# Designing a minibinder against a TlpA family reductase

A tryptophan flanked by positively charged side chains marks this site on the target, a TlpA family protein disulfide reductase from Mucilaginibacter segetis. Nearby lie an exposed strand and a hydrophobic patch.

Target sequence: MLKGRNIKTDYSKNQYTLINFWASYCVPCRQENADLRQLYDKYKNKGFNIVSISIDENKDYWRQASRQDSIPWLNIAELTEQQGSKNIKNFAVKIIPSNYLIDSKGRIIAKDVSFTDLKKQVSENIE

Starting minibinder, 63 residues: SIKEALLRFLASDEGRDAFIRFLPKFAKKVKESEDESNREYEFDELLELFADYLKENKAFFPR

Predicted structure:
């Protein structure tokens, strides 16, 4: 359907980024990391990316959990143990696990998407 | 301070939306980097990068 068009078609346009909020002590988050790893490995070169943001207060717990879960994507820690690190409460993250699914135009297209729905969205729309 | 101003901006709906738009772009650069050993960041390390993003996109000051 793209043949013979002069319209700029952005062939990488079914790109999705999951912004995932987690912590080392969050059992459902840890379980989801394994599922996310498999989805990421399958689609990371096809327009799917993940950013994890941990609300851990301890740097060592965050890094140990990250390495145990083999997180290969961008992984950010709030680390509220430090003076003045209370600012991550400003992301209005009250319950974990939580997430935002972002399209290629920067639009939030889902919040708190289940892994089942995420997998369907990625597999049906990236291919 | 600039850090305090950025943190107050992040507390607003506008600032949170800007940060959520910044993260995918930064994540793409990290993923395209061949340095797989440095994908872990502390939030404070991101604040300077976020400030640069805001300057480039003129999103820090509304029109």
């Amino acid at each position: 359907m793209l043949k013979g068009r002069n319209i700029k078609t952005d062939y990488s346009k079914n790109q999705y980024t999951l912004i995932n909020f987690w912590a080392s002590y969050c059992v459902p988050c840890r379980q989801e990391n394994a599922d996310l790893r498999q989805l990421y490995d399958k689609y990371k070169n096809k327009g799917f990316n993940i950013v994890s943001i941990s609300i851990d207060e301890n740097k060592d717990y965050w890094r140990q959990a990250s390495r145990q879960d083999s997180i290969p994507w961008l992984n950010i820690a709030e680390l509220t143990e430090q003076q003045g690190s209370k600012n991550i409460k400003n992301f209005a993250v009250k319950i974990i696990p939580s997430n935002y699914l972002i399209d290629s135009k920067g639009r939030i297209i889902a919040k708190d998407v289940s892994f089942t729905d995420l997998k369907k969205q990625v597999s049906e729309n990236i291919e | 301070s600039i850090k305090e101003a950025l943190l107050r901006f992040l507390a607003s709906d506008e600032g949170r939306d800007a940060f959520i738009r910044f993260l995918p772009k930064f994540a793409k650069k990290v993923k395209e980097s061949e340095d797989e050993s440095n994908r872990e960041y502390e939030f404070d390390e991101l604040l300077e990068l976020f400030a640069d993003y805001l300057k480039e996109n003129k999103a820090f000051f509304p029109r």

All structures and binding outcomes here are computed rather than measured. Each round edits the parent, the best design so far, and only predicted improvements are carried forward.

## Round 1

What verdict describes the predicted effect of P24V on binding?

Improvement. Valine touches the target's T17 and I102, as proline did, while the backbone of binder residues 10–12 gains hydrogen bonds to target N90. Removing proline may let the second helix settle better. The edit is kept.

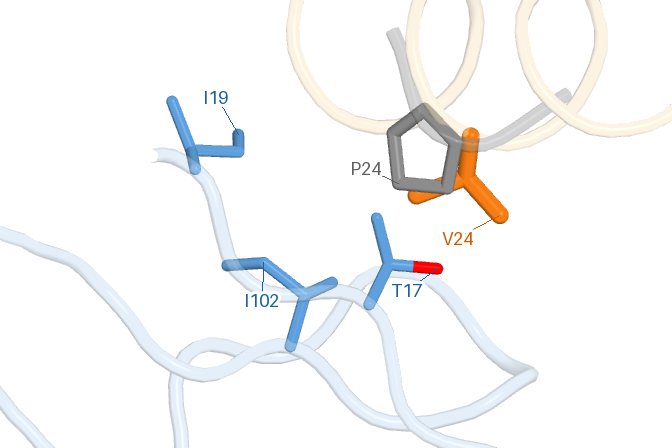
P24V beside target T17, I19 and I102, with the old side chain gray, the new one orange and target residues blue. Throughout, dashed lines are the polar contacts of just the one model drawn; the description keeps to bonds found in a majority of the models.

## Round 2

Is the L10I variant predicted to bind more strongly?

No, it appears comparable. This first-helix position trades its backbone bond to target N90 for packing against F91. Binder A11 and S12 also release N90, so those bonds may be dispensable.

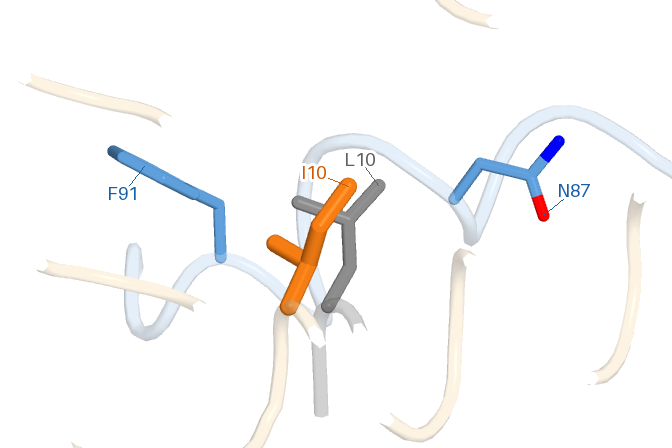
L10I near target N87 and F91.

## Round 3

Is L10F+V24L+E40A predicted to be better, worse or tied?

Worse. Binder F10 reaches target N87 and F91, and L24 keeps valine's partners. On the binder's strand, A40 still touches target W62 but loses the salt bridge to R67. No single edit can be blamed.

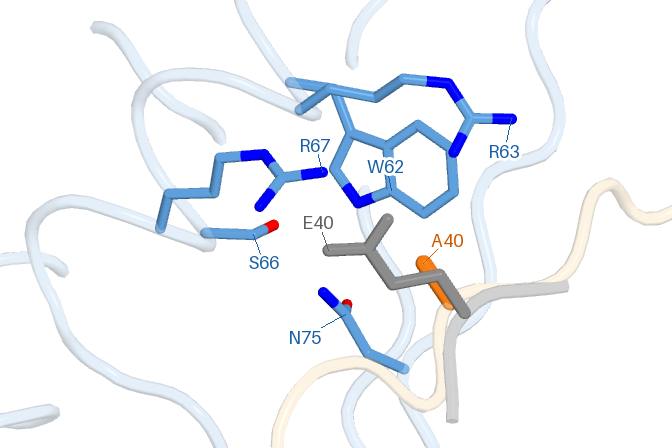
E40A with target W62, R63 and R67.

## Round 4

Is L7R+K25D+K29A expected to improve, impair or maintain binding?

It likely improves it. In the first helix, R7 keeps leucine's contact with target N87 and adds a hydrogen bond; binder D44 gains one there too. A polar partner plausibly suits this asparagine. Binder positions 25 and 29 make no lasting contact before or after, but could contribute through charge or helix stability. All three edits join the parent.

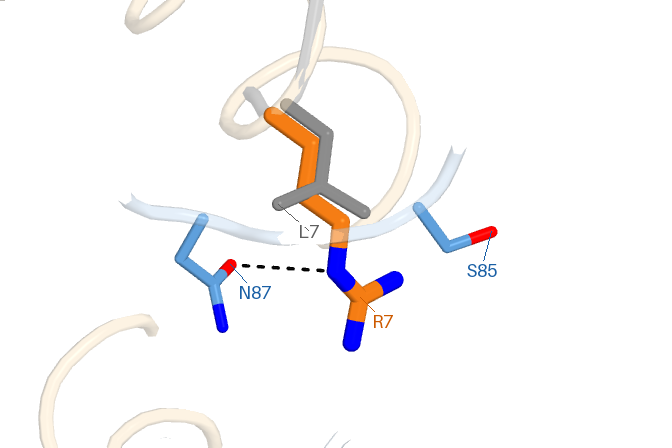
L7R beside target S85 and N87.

## Round 5

In modelled binding, is S12L+F19Y+E40I an improvement or a regression?

A regression. The binder's loop residue 12 lets go of target N90, while Y19 stays against F91. Binder I40 retains target W62 but cannot form glutamate's salt bridges with R63 and R67. The separate effects are unresolved.

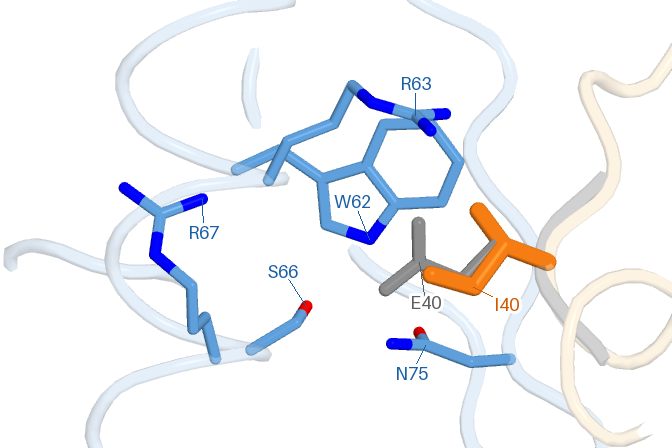
E40I near target W62, R63 and R67.

## Round 6

What is the computed consequence of I20Q+K28E+D44T?

Decline. Binder I20, in the second helix, covered a hydrophobic patch; polar glutamine gives up target I19 and F91, though it bonds to the G106 backbone. Binder T44 loses the bond to target N87, E28 reaches target Y11 and N14, and the binder shifts. Poorer packing is one possible cause.

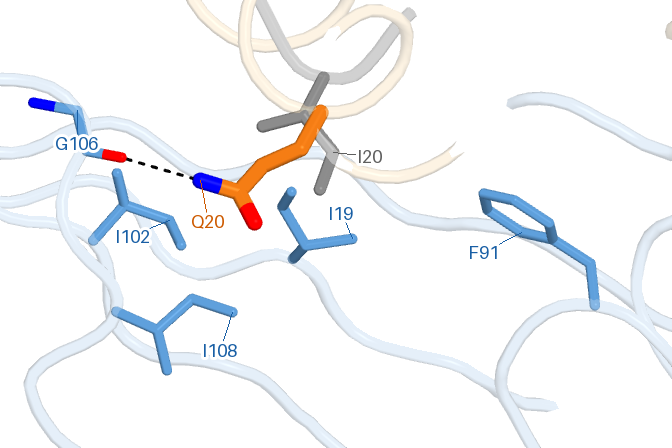
I20Q among target I19, F91, I102, G106 and I108.

## Round 7

Is Y41Q predicted to strengthen binding?

No, it appears far weaker. Binder Y41 rested on target L74 and paired its backbone with N75 and A77. Glutamine instead makes a backbone bond to target S85, with the binder docked differently. The ring probably helps hold the paired strands in register.

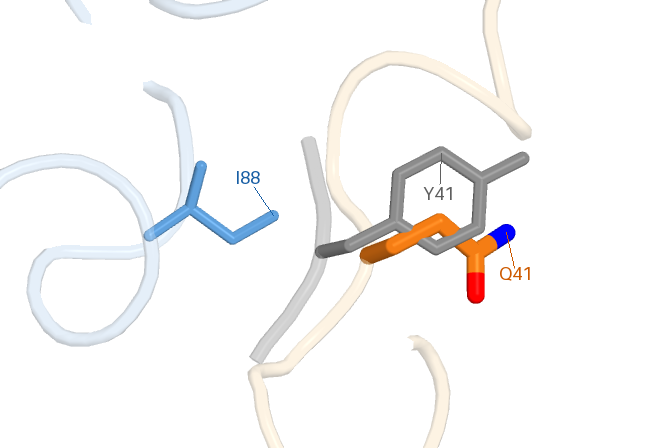
Y41Q near target I88, with the old binder laid onto the new pose.

## Round 8

Does A11D+R16V+I20E come out better, worse or tied in the prediction?

Far worse. Binder D11 only grazes target N90, while V16 keeps arginine's partners. Binder E20 loses target I19, I102 and G106. Placing a charge on a hydrophobic patch is probably costly, although that edit is not isolated.

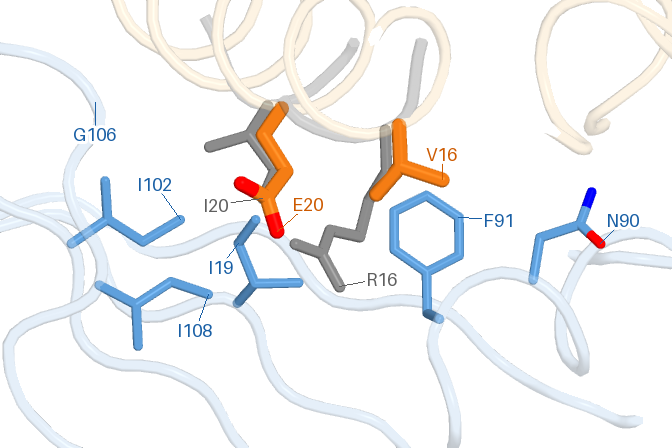
I20E and R16V with target I19, N90, F91, I102 and I108.

## Round 9

Does the prediction have D17L improving, impairing or maintaining binding?

Likely impairing it. Neither side chain at this second-helix position holds a contact with the target. Elsewhere, binder R7 stops packing against target N87 and the backbone bonds to N90 lapse, but the contacts offer no clear explanation.

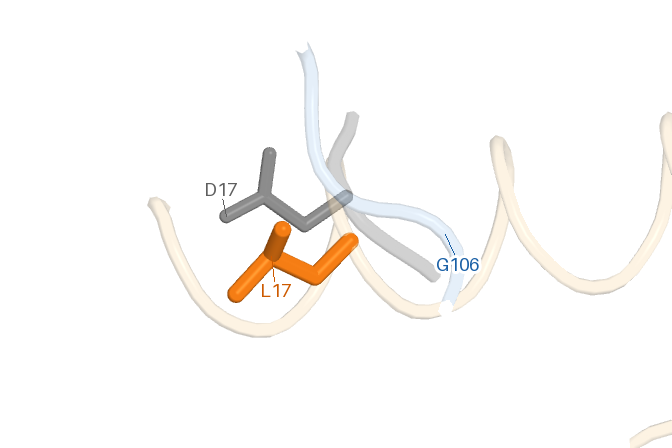
D17L with target G106.

## Round 10

Is E40Y a predicted improvement or regression over the parent?

Neither; it performs on par. Tyrosine gives up the salt bridges to target R63 and R67, keeps W62, adds S66 and N75, and bonds to the I71 backbone. These new contacts seem to offset the lost charge pairing.

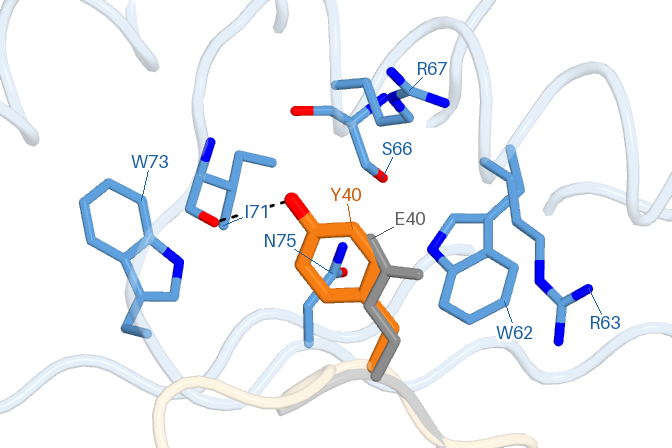
E40Y among target W62, R63, S66, R67, I71 and N75.

## Round 11

Which word sums up the modelled effect of R7Q+E40D+L47G?

Decline. Binder Q7 loses the hydrogen bond to target N87, and G47 loses a faint contact there. The shorter D40 bonds to target N75 instead of R63 and R67. Glycine may also loosen the third helix, so any of these edits could contribute.

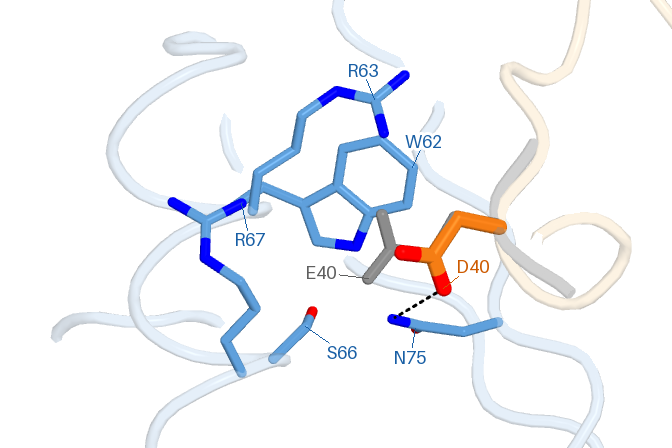
E40D beside target W62, R63, R67 and N75.

## Round 12

Is the F43N variant expected to bind more tightly?

No, it appears to bind far more weakly. At the start of the third helix, binder F43 lay against target I76, N87 and I88, its backbone bonded to A77. With small, polar asparagine, no reliable placement emerges, suggesting that nonpolar bulk anchors the binder here.

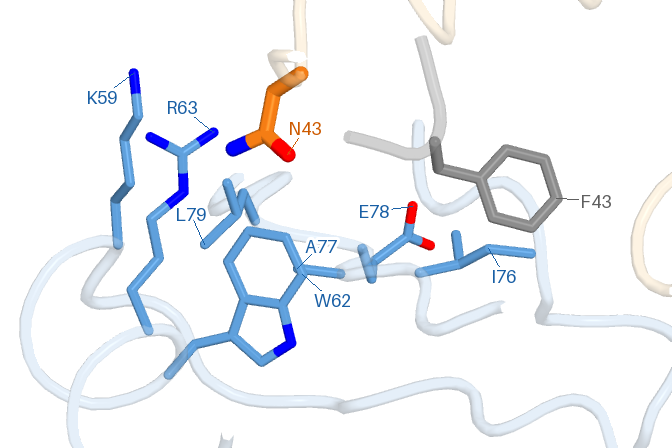
F43N laid onto the parent's pose, near target I76, A77 and E78.

## Round 13

Better, worse or a tie: what is predicted for F43H?

Far worse. The binder cannot be placed with confidence. Histidine keeps a ring but is smaller and more polar than phenylalanine, so a ring alone seems insufficient beside target I76 and I88.

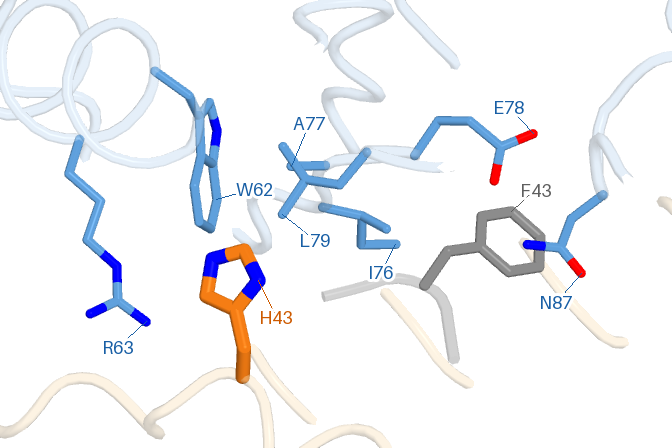
F43H laid onto the parent's pose, near target I76, A77 and N87.

## Round 14

Is R7A+L46D+L47I computed to improve, impair or maintain binding?

It likely impairs it severely. In the parent, R7 bonds to target N87, L47 brushes it, and L46 leans on target I76. The variant has no dependable docking. Aspartate beside hydrophobic I76 is a plausible cause, though the other edits may share the blame.

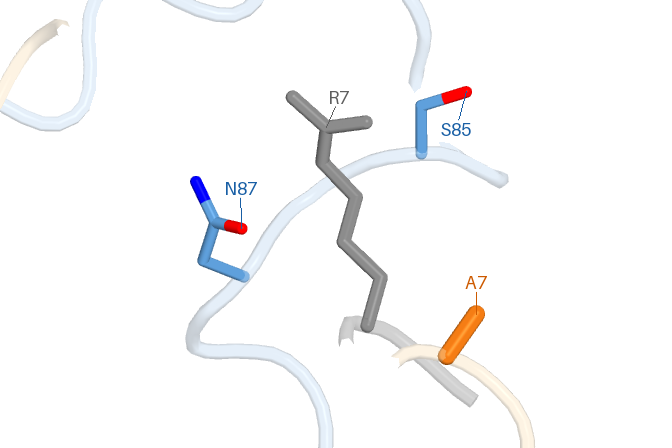
R7A laid onto the parent's pose, beside target S85 and N87.

## Round 15

For predicted binding, is L46F a step forward or back?

A step back. The ring keeps target I76 and adds L74, but the binder loses its salt bridge to target R63 and its backbone bonds to N90. Extra bulk in the third helix may disturb the wider fit.

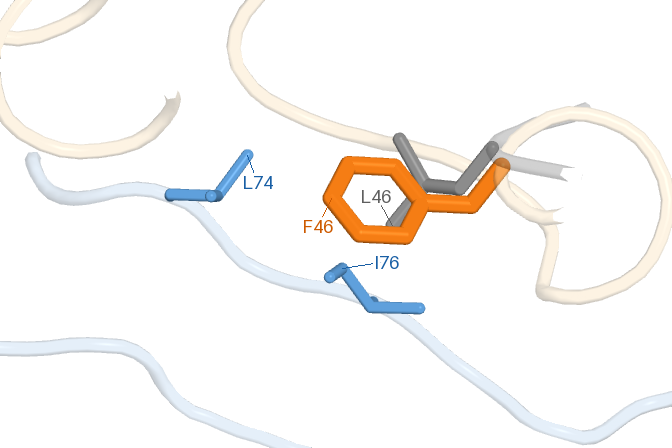
L46F with target L74 and I76.

## Round 16

What binding change is predicted for F43M?

None. Methionine keeps target I76, N87 and the backbone bond to A77, exchanging I88 for E78. A long, flexible, nonpolar side chain can apparently stand in for the ring. The parent retains F43.

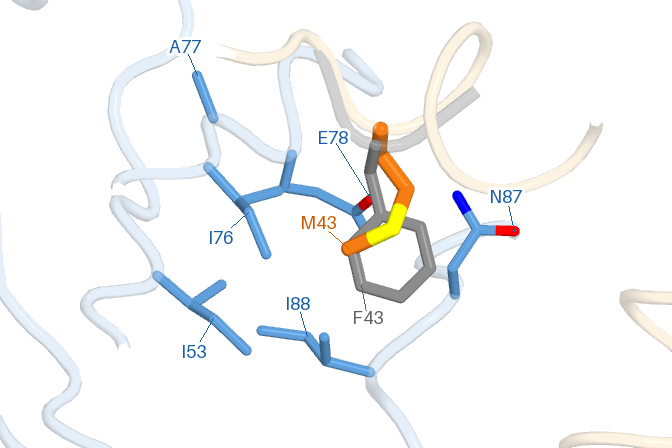
F43M among target I76, A77, E78, N87 and I88.

## Round 17

Is V24E+K31Y+F43N modelled as a stronger binder?

No, it appears far weaker, and it shifts on the target. Binder E24 keeps valine's partners, but Y31 loses lysine's bonds to the backbone of target K44 and F48. Binder N43 holds target A77 while leaving I76, N87 and I88. F43N alone is very damaging and may explain much of this.

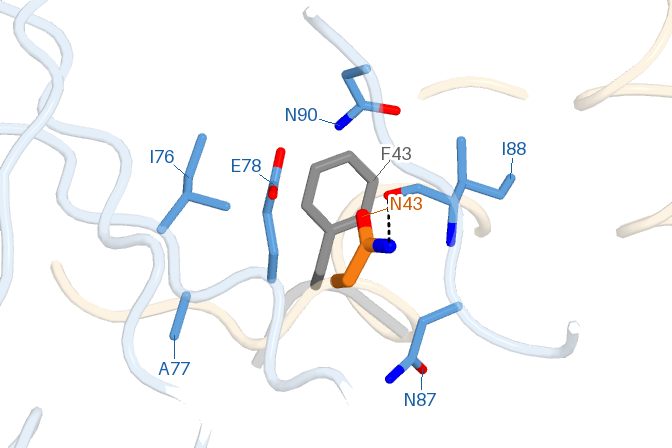
F43N with target I76, A77, E78, N87 and I88.

## Round 18

Is the prediction for F43K better, worse or a tie?

Far worse, with no trustworthy arrangement of the complex. Lysine is long and flexible like methionine, so its charge is the likely problem where phenylalanine met target I76 and I88.

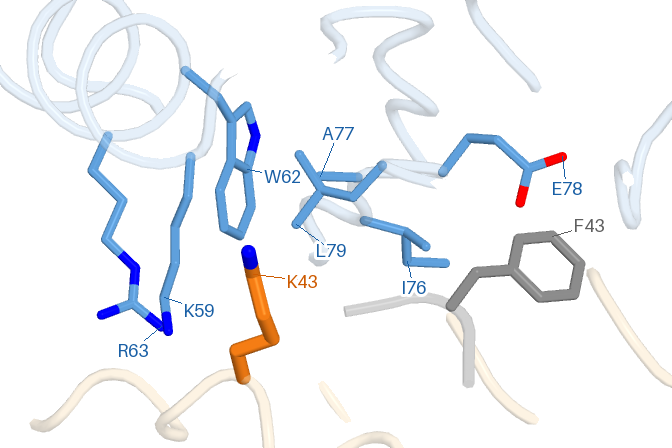
F43K laid onto the parent's pose, near target K59, I76 and A77.

## What does this target want from a binder?

The best design carries L7R+P24V+K25D+K29A. It is predicted to bind far better than the start, with a confidently modelled interface.

Final sequence: SIKEALRRFLASDEGRDAFIRFLVDFAKAVKESEDESNREYEFDELLELFADYLKENKAFFPR

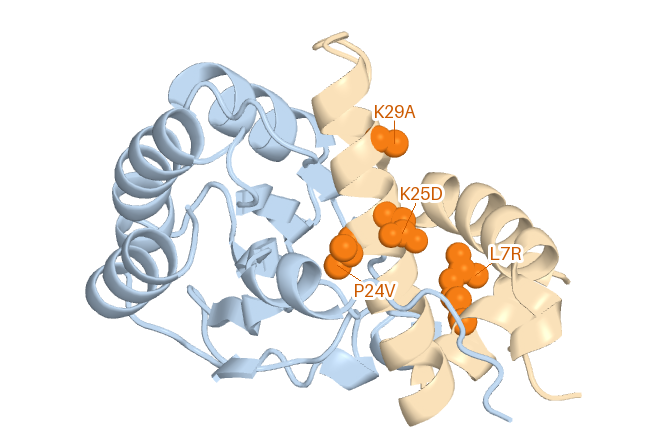
The final complex, with the target pale blue, the binder pale orange and side chains that differ from the start as orange spheres.

The predictions favor a binder strand paired with target N75 and A77 and secured by hydrophobic packing. That means tyrosine at binder position 41 against target L74, phenylalanine or methionine at 43 against I76, and leucine rather than phenylalanine at 46. Binder position 40, beside target W62, accepts either glutamate for salt bridges or tyrosine for broader contact.

In the second helix, they favor valine over proline at 24 and aspartate over leucine at 17. Combined edits suggest, less firmly, keeping I20 on the hydrophobic patch and a hydrogen-bonding R7 beside target N87.

The clearest things to avoid are glutamine at binder position 41 and polar or charged side chains at 43. Acidic residues at 20 and 46 also look risky, though each appears only alongside other edits.